# Binder design against a MarR family transcriptional regulator

The target is a MarR family transcriptional regulator from Pseudomonadota.

Target sequence: MTYRLWYAQLDLFDTARRYLALLSHWKGEPPNRDRLFVSDFYFVNPSLLHLTHMSADVRRTFTALRIPKPDETFIQYPSPPILYTKMGGIQTLALHNLVGKGLVELEPVNRDRYGLSEHGRDLVSQLGYQLVLPGEEEILNFLVTDYVAIGQGKGGLRSMTGLRRIGT

Starting binder, the first reference: MSLSDMSKEQRRRYYERLKAAGIDKKEIEELEKEIDHNPEALEFFRKVDSIIDEMYRTGLTMREVLEKRAREGR

The predicted pose of the binder on its target:
């Protein structure tokens, strides 16, 4: 048995669970890969949303969630782009695993968009109650409903979040 | 989500779907790396793999397997 500290950000199965939660609740057009990975980053690190640019309306909705700001002493460790880069391999593996299992698929027309397959929708309809953990409901809804408006303009998600893969 | 937990038929279809999605097989080799896991998430995906295996063994759809298991309390 390998002794390690557990981090939800680096847990393959927890990441796959989070993707099913995000995709099953997603409003409007299914996300492309970058949108899904950024949304997942904030799903598992919600206080880091305080560091992103938002329109006034979206920020008002976010502020109403009363999510604490990041602990300033703790932030001096990995910056958001470093943490996002560390998550990248796990995020890719989780997404590819869900595609391989036939639960997630590329949209037939927009082949850069990921959504639940018919099997994925059937699974979620019966077992989806296990996908959203206590305390996740509000941030999940914010990400799939309100935050989707962010990054649609000039500079995309990168300019609004500062997230990118360092050294890739 | 270990590839070793999947049946032969599950594994074959798994790779077919990855190929159809344009996903390189080499990118999959890292799925076997070990970290500590949320045990509830791990158990959920073990249940998912069991359901998919039953689909292929019986020829039932996902919905049919899920409904059958619900009636049986599984």
């Amino acid at each position: 048995m390998t002794y390690r500290l557990w981090y939800a950000q680096l847990d393959l199965f927890d990441t796959a669970r989070r993707y099913l939660a995000l995709l099953s609740h997603w409003k409007g057009e299914p996300p492309n890969r970058d949108r899904l990975f950024v949304s997942d980053f904030y799903f598992v690190n919600p206080s880091l949303l305080h560091l992103t640019h938002m329109s006034a309306d979206v920020r008002r909705t976010f502020t109403a969630l009363r999510i604490p700001k990041p602990d300033e002493t703790f932030i001096q460790y990995p910056s958001p782009p470093i943490l996002y880069t560390k998550m990248g391999g796990i995020q890719t593996l989780a997404l590819h695993n869900l595609v391989g299992k036939g639960l997630v698929e590329l949209e037939p027309v927009n082949r850069d968009r990921y959504g639940l397959s018919e099997h994925g929708r059937d699974l979620v309809s019966q077992l989806g109650y296990q996908l959203v953990l206590p305390g996740e409901e509000e941030i999940l809804n914010f990400l799939v409903t309100d935050y989707v408006a962010i990054g649609q303009g000039k500079g995309g998600l990168r300019s609004m979040t500062g997230l990118r893969r360092i050294g890739t | 989500m270990s590839l070793s937990d999947m049946s032969k038929e599950q594994r074959r279809r798994y790779y077919e779907r990855l190929k159809a999605a344009g996903i390189d097989k080499k990118e999959i080799e890292e799925l076997e790396k070990e970290i500590d896991h949320n045990p509830e998430a791990l158990e959920f995906f073990r249940k998912v793999d069991s359901i998919i295996d039953e689909m292929y063994r019986t020829g039932l759809t996902m919905r049919e397997v899920l409904e059958k298991r619900a009636r049986e309390g599984r």

All structures and binding outcomes here are computed predictions, not measurements.

## p.Met1Ile and p.Glu34Gln

The binder's N-terminal Met1 rests against target Phe13, Ala16, Asn97 and Lys101, while its Glu34, in helix 2, has no steady partner. Swapped into the reference, the pair impairs predicted binding. Ile1 holds no contact, Gln34 grazes target Ile90, and binder His37 loses its hydrogen bond to target Asp11. Which change matters is unresolved.

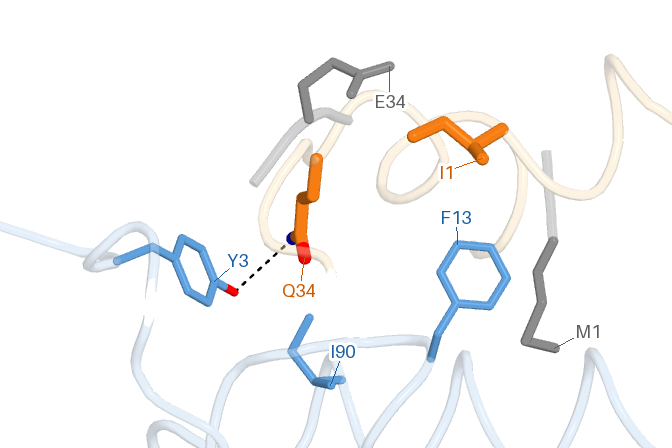
The p.Met1Ile and p.Glu34Gln swaps, old binder overlaid on the new pose, with old side chains gray, new ones orange, and target Tyr3, Phe13 and Ile90 blue. These views use one predicted model apiece and draw its polar contacts as dashes; only those that persist from model to model count as bonds in the text.

## p.Ile23Arg and p.Phe45Leu

Binder loop residue Ile23 touches target His96 and Val99; Phe45, in helix 3, sits among target Phe13, Ala16, Arg17, Leu20 and Leu98. The variant's predicted affinity falls sharply. No reliable pose emerges. Leucine may underfill this largely nonpolar site, though the new arginine could also be responsible.

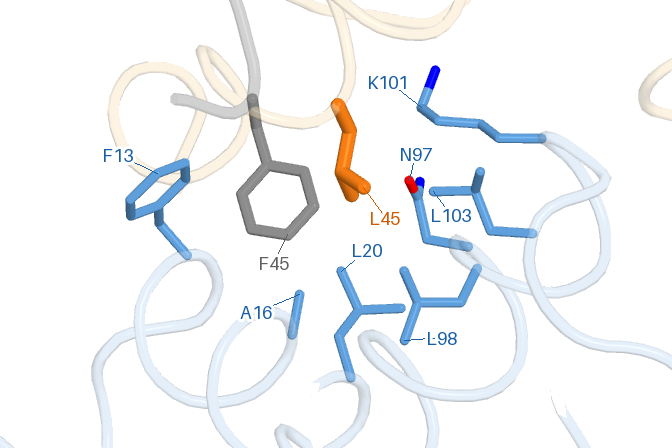
The p.Phe45Leu swap with target Phe13, Ala16, Leu20 and Leu98.

## p.Glu34Met and p.Phe45Lys

These swaps replace the binder's unengaged Glu34 and its well-surrounded Phe45 ring. Owing to the pair, the modelled complex weakens greatly. The binder cannot be placed with confidence, plausibly because burying lysine's charge among nonpolar side chains is costly.

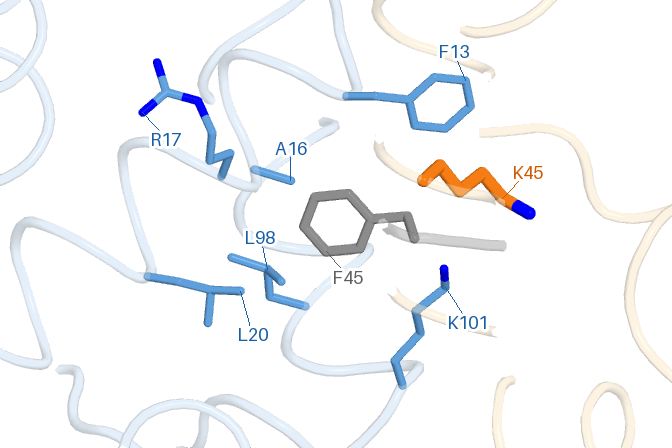
The p.Phe45Lys swap with target Phe13, Arg17, Leu20 and Leu98.

## p.Phe44Val and p.Met62Asn

Binder Phe44, in helix 3, meets target Leu127, Gln130 and Leu131; Met62, in helix 4, lies against target His119 and Asp122. Compared with the reference, predicted binding is far worse. The pose is uncertain, but both swaps remove nonpolar surface that probably supports packing.

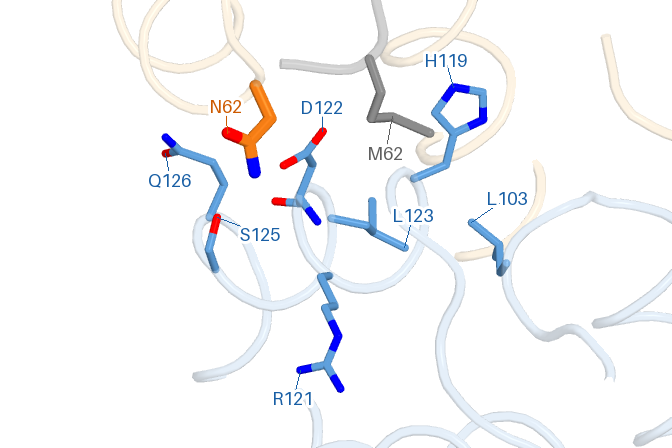
The p.Met62Asn swap overlaid on the earlier pose, with target His119, Asp122 and Leu123.

## p.Asp36Ser and p.Phe45Tyr

Binder Asp36, in helix 2, brushes target Asp11, while Phe45 occupies the patch around target Ala16. Introduced into the reference, these swaps reduce predicted binding. Ser36 has no steady contact and Tyr45 only skims target Ala16 and Lys101, although helix 2 gains contacts elsewhere. The added hydroxyl may suit the nonpolar patch poorly.

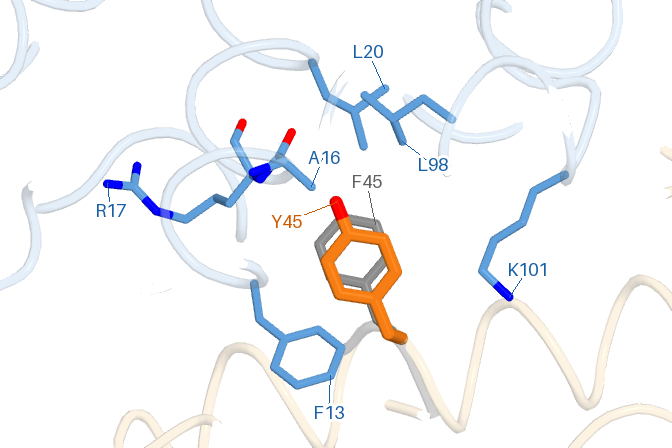
The p.Phe45Tyr swap with target Phe13, Ala16, Leu98 and Lys101.

## p.Met1Glu and p.His37Tyr

Binder Met1 and helix 2's His37 both touch target Phe13, and the histidine hydrogen-bonds to target Asp11. The variant's predicted affinity is roughly maintained, and the reference stays. Glu1 disengages, Tyr37 keeps the packing without the bond, and binder Ser2 now touches target Phe13 and bonds to Lys101. Met1 and the histidine's bond thus seem dispensable, perhaps because Ser2 compensates.

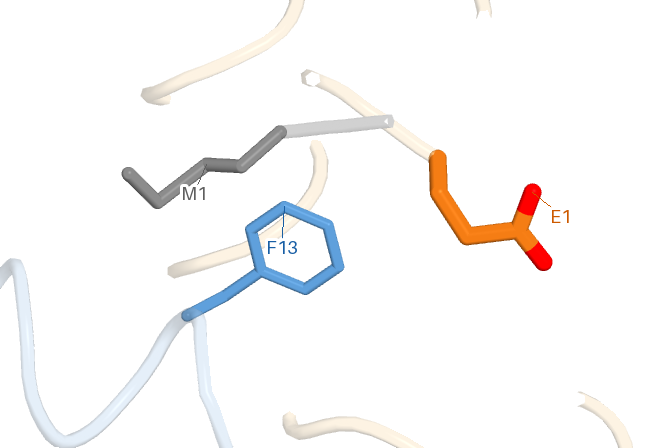
The p.Met1Glu swap with target Phe13, old binder overlaid on the new pose.

## p.Met6Leu and p.Arg17Leu

Binder loop residue Met6 has no steady partner; Arg17, in helix 1, lies over target Gly100 and Gly102 and hydrogen-bonds to the Gly100 backbone. With both swaps, the predicted complex weakens severely. No dependable pose results. Leucine's side chain cannot make that bond, a likely cause, though it is not isolated.

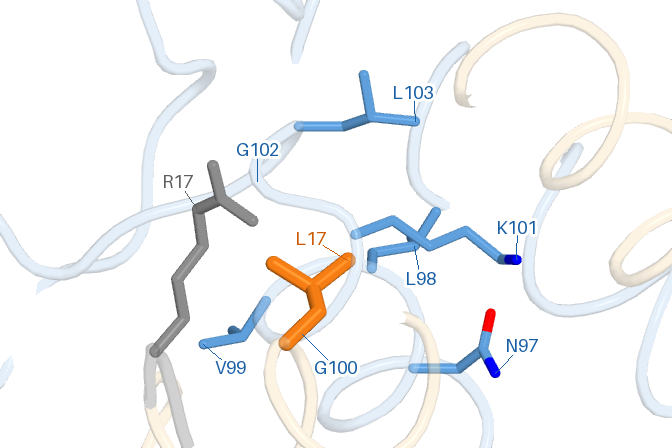
The p.Arg17Leu swap overlaid on the earlier pose, with target Val99, Gly100 and Gly102.

## p.Ala21Val and p.Glu40Arg

Binder Ala21, in helix 1, scarcely reaches target Val99 and Leu106; binder Glu40, in helix 3, holds no contact. Against the reference, predicted binding is far better, and this variant becomes the reference.

Val21 packs against target His96, while Arg40 forms a salt bridge with target Asp11 and leans on Phe13. The pose shifts: binder Leu31 gains target Leu12 and Asn97, and binder Met1 sheds contacts. Charge reversal near an aspartate and added nonpolar bulk may both contribute.

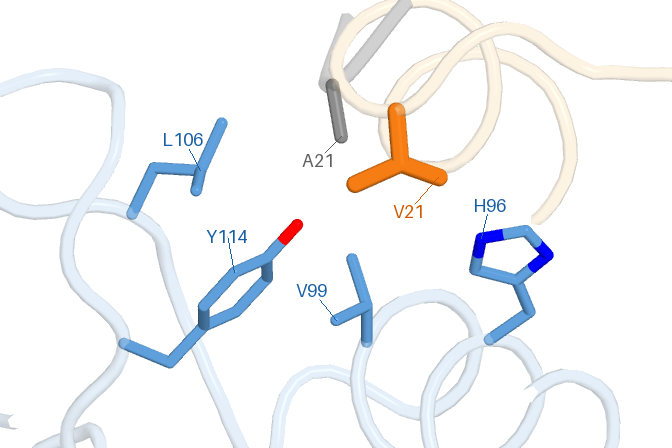
The p.Ala21Val swap with target His96, Val99, Leu106 and Tyr114.

## p.Glu27Asp and p.Leu31Ala

In binder helix 2, Glu27 touches target Leu93 and hydrogen-bonds to His96, while Leu31 contacts target Leu12, Leu93 and Asn97. Swapped into the reference, the pair strongly impairs predicted binding. Asp27 only grazes target Leu93 and His96, as Ala31 does Leu93 and Asn97. Both side chains appear too short to span the gap.

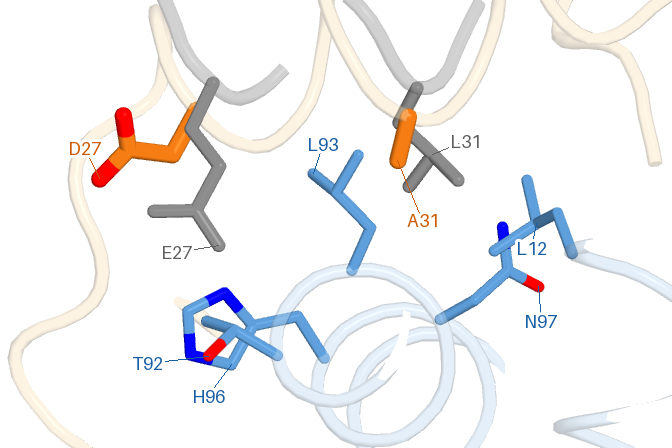
The p.Leu31Ala and p.Glu27Asp swaps with target Leu12, Leu93, His96 and Asn97.

## p.Val21Met and p.Phe44Gln

Binder Val21 rests on target His96, and Phe44 now meets target Phe13, Leu20, Leu127 and Tyr129. The variant's computed affinity drops steeply. Its pose is unreliable; glutamine may be too polar for the ring's site, or methionine too long for valine's.

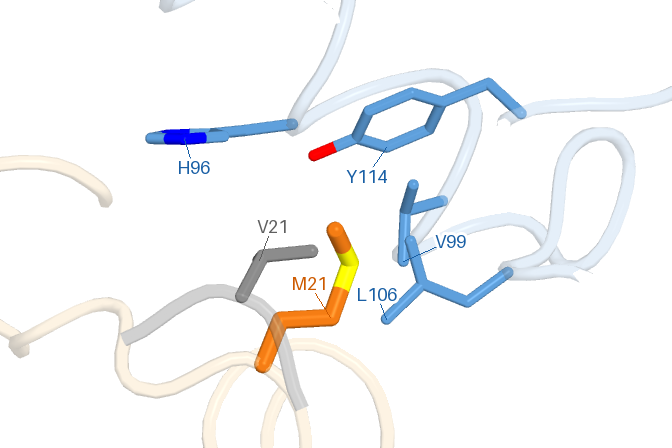
The p.Val21Met swap with target His96, Val99, Leu106 and Tyr114.

## p.Tyr14Phe and p.Met62Val

Binder Tyr14, in helix 1, hydrogen-bonds to target Asn97 and covers Gly100 and Lys101; binder Met62 touches target His119 and Asp122. Owing to these swaps, the modelled complex weakens greatly. Phe14 keeps the packing but lacks the bonding hydroxyl. Val62 trades target His119 for Leu123, and binder Arg63 loses its salt bridge to target Asp122. Either site could explain the decline.

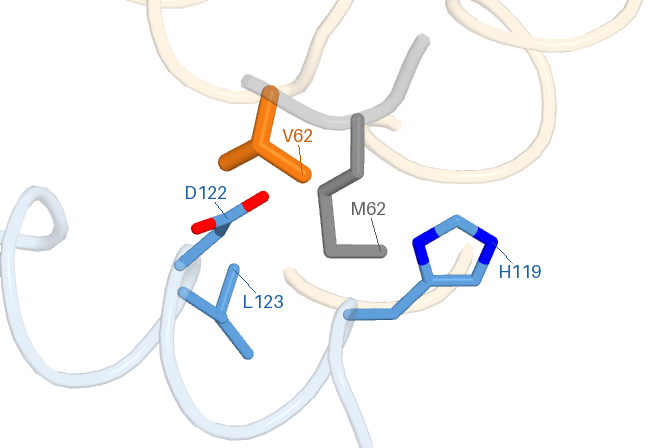
The p.Met62Val swap with target His119, Asp122 and Leu123.

## p.Ile23Ala and p.Leu31Ile

Binder Ile23 has no steady contact in this pose, while Leu31 meets target Leu12, Leu93 and Asn97. Relative to the reference, predicted binding is better, and both swaps are carried forward. Ala23 brushes target His96, and Ile31 fits against target Leu93, His96 and Asn97. Binder Val21 and Glu34 gain target Leu106 and Leu12, respectively. A smaller loop residue, different branching or both may improve the fit.

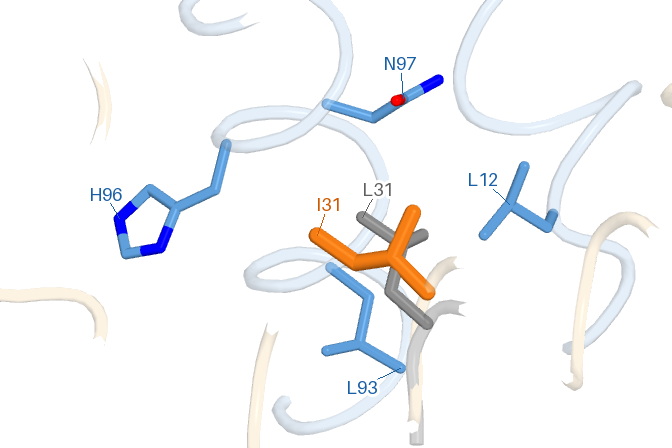
The p.Leu31Ile swap with target Leu12, Leu93, His96 and Asn97.

## p.Glu27Asp and p.Asp49Pro

Binder Glu27 bonds to target His96, and Asp49, in helix 3, forms a salt bridge with target Lys101. Placed in the reference, these swaps severely impair predicted binding. Asp27 touches the histidine without bonding, and Pro49 merely grazes target Gln130. The pose shifts, and binder Tyr14 loses its bond to target Asn97. Besides removing a charge, proline probably distorts the helix.

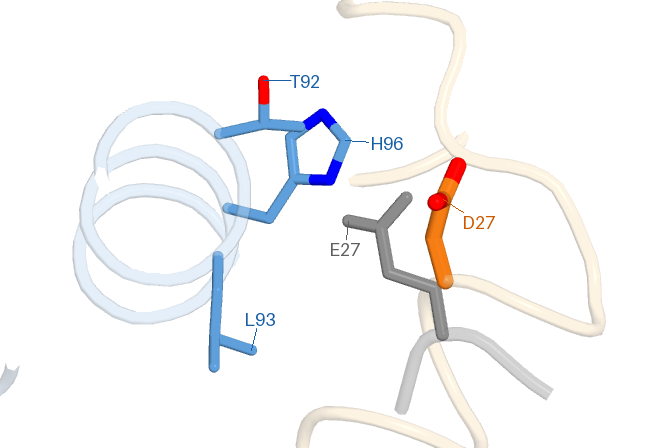
The p.Glu27Asp swap with target Thr92, Leu93 and His96.

## p.Met6Leu and p.Leu18Arg

Binder Met6 lightly touches target Lys101; Leu18, in helix 1, lies against target His96 and Gly100. The variant's expected affinity is about the same, so neither swap is kept. Both new residues retain those contacts, arginine perhaps through its aliphatic stem. Tolerance of p.Met6Leu here points to p.Arg17Leu as the cause of their earlier joint decline.

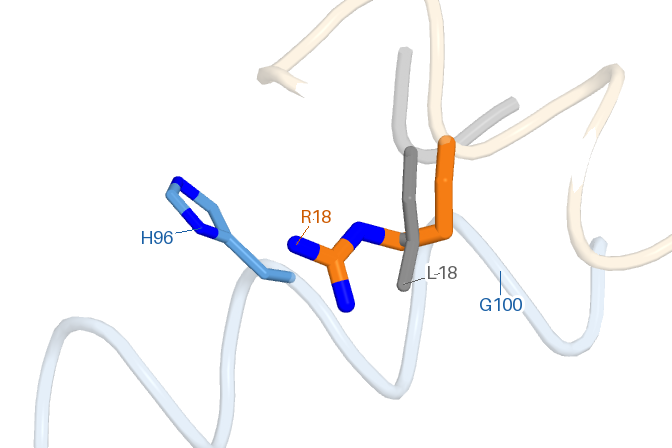
The p.Leu18Arg swap with target His96 and Gly100.

## p.Ala23Lys and p.Ile31Tyr

Binder Ala23 skims target His96, and Ile31 contacts target Leu93, His96 and Asn97. With these swaps, the predicted complex weakens. Both new residues pack against target His96, and Tyr31 hydrogen-bonds to it, but binder Glu27 loses its own bond and packing. The larger side chains appear to displace an existing interaction.

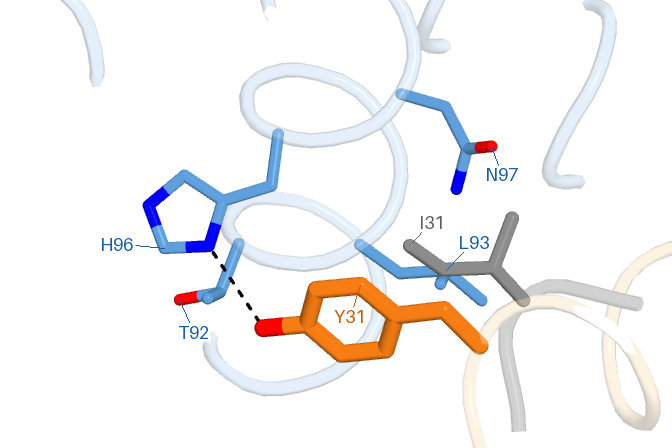
The p.Ile31Tyr swap with target Thr92, Leu93, His96 and Asn97.

## What the target asks of a binder

The best design carries p.Ala21Val, p.Ile23Ala, p.Leu31Ile and p.Glu40Arg. Its interface is confidently modelled, and its predicted binding is far better than the starting binder's.

Final sequence: MSLSDMSKEQRRRYYERLKAVGADKKEIEEIEKEIDHNPRALEFFRKVDSIIDEMYRTGLTMREVLEKRAREGR

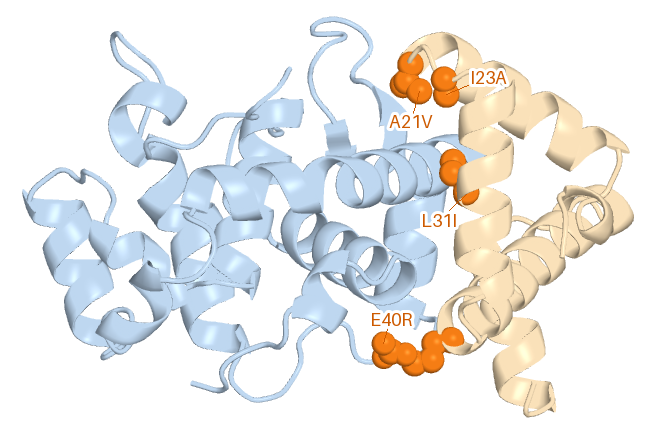
The final complex, target pale blue and binder pale orange, with side chains that differ from the start as orange spheres.

Because the swaps come in pairs, preferences at single positions are inferences. The predictions favor phenylalanine at binder positions 44 and 45, against target Phe13, Ala16, Leu98 and Leu127. They also favor branched nonpolar side chains at binder positions 21 and 31 around target His96, a small residue at 23, and methionine at 62 beside target His119.

Around this packing, the favored polar links join binder Tyr14 to target Asn97, Arg17 to the target Gly100 backbone, Glu27 to target His96, Arg40 to target Asp11, and Asp49 to target Lys101. Binder positions 6, 18 and 37 tolerate the replacements tried.

The predictions disfavor shrinking either phenylalanine or making it polar, shortening Glu27, removing the hydrogen-bond donors at 14 and 17, placing alanine or tyrosine at 31, and putting proline at 49 in helix 3.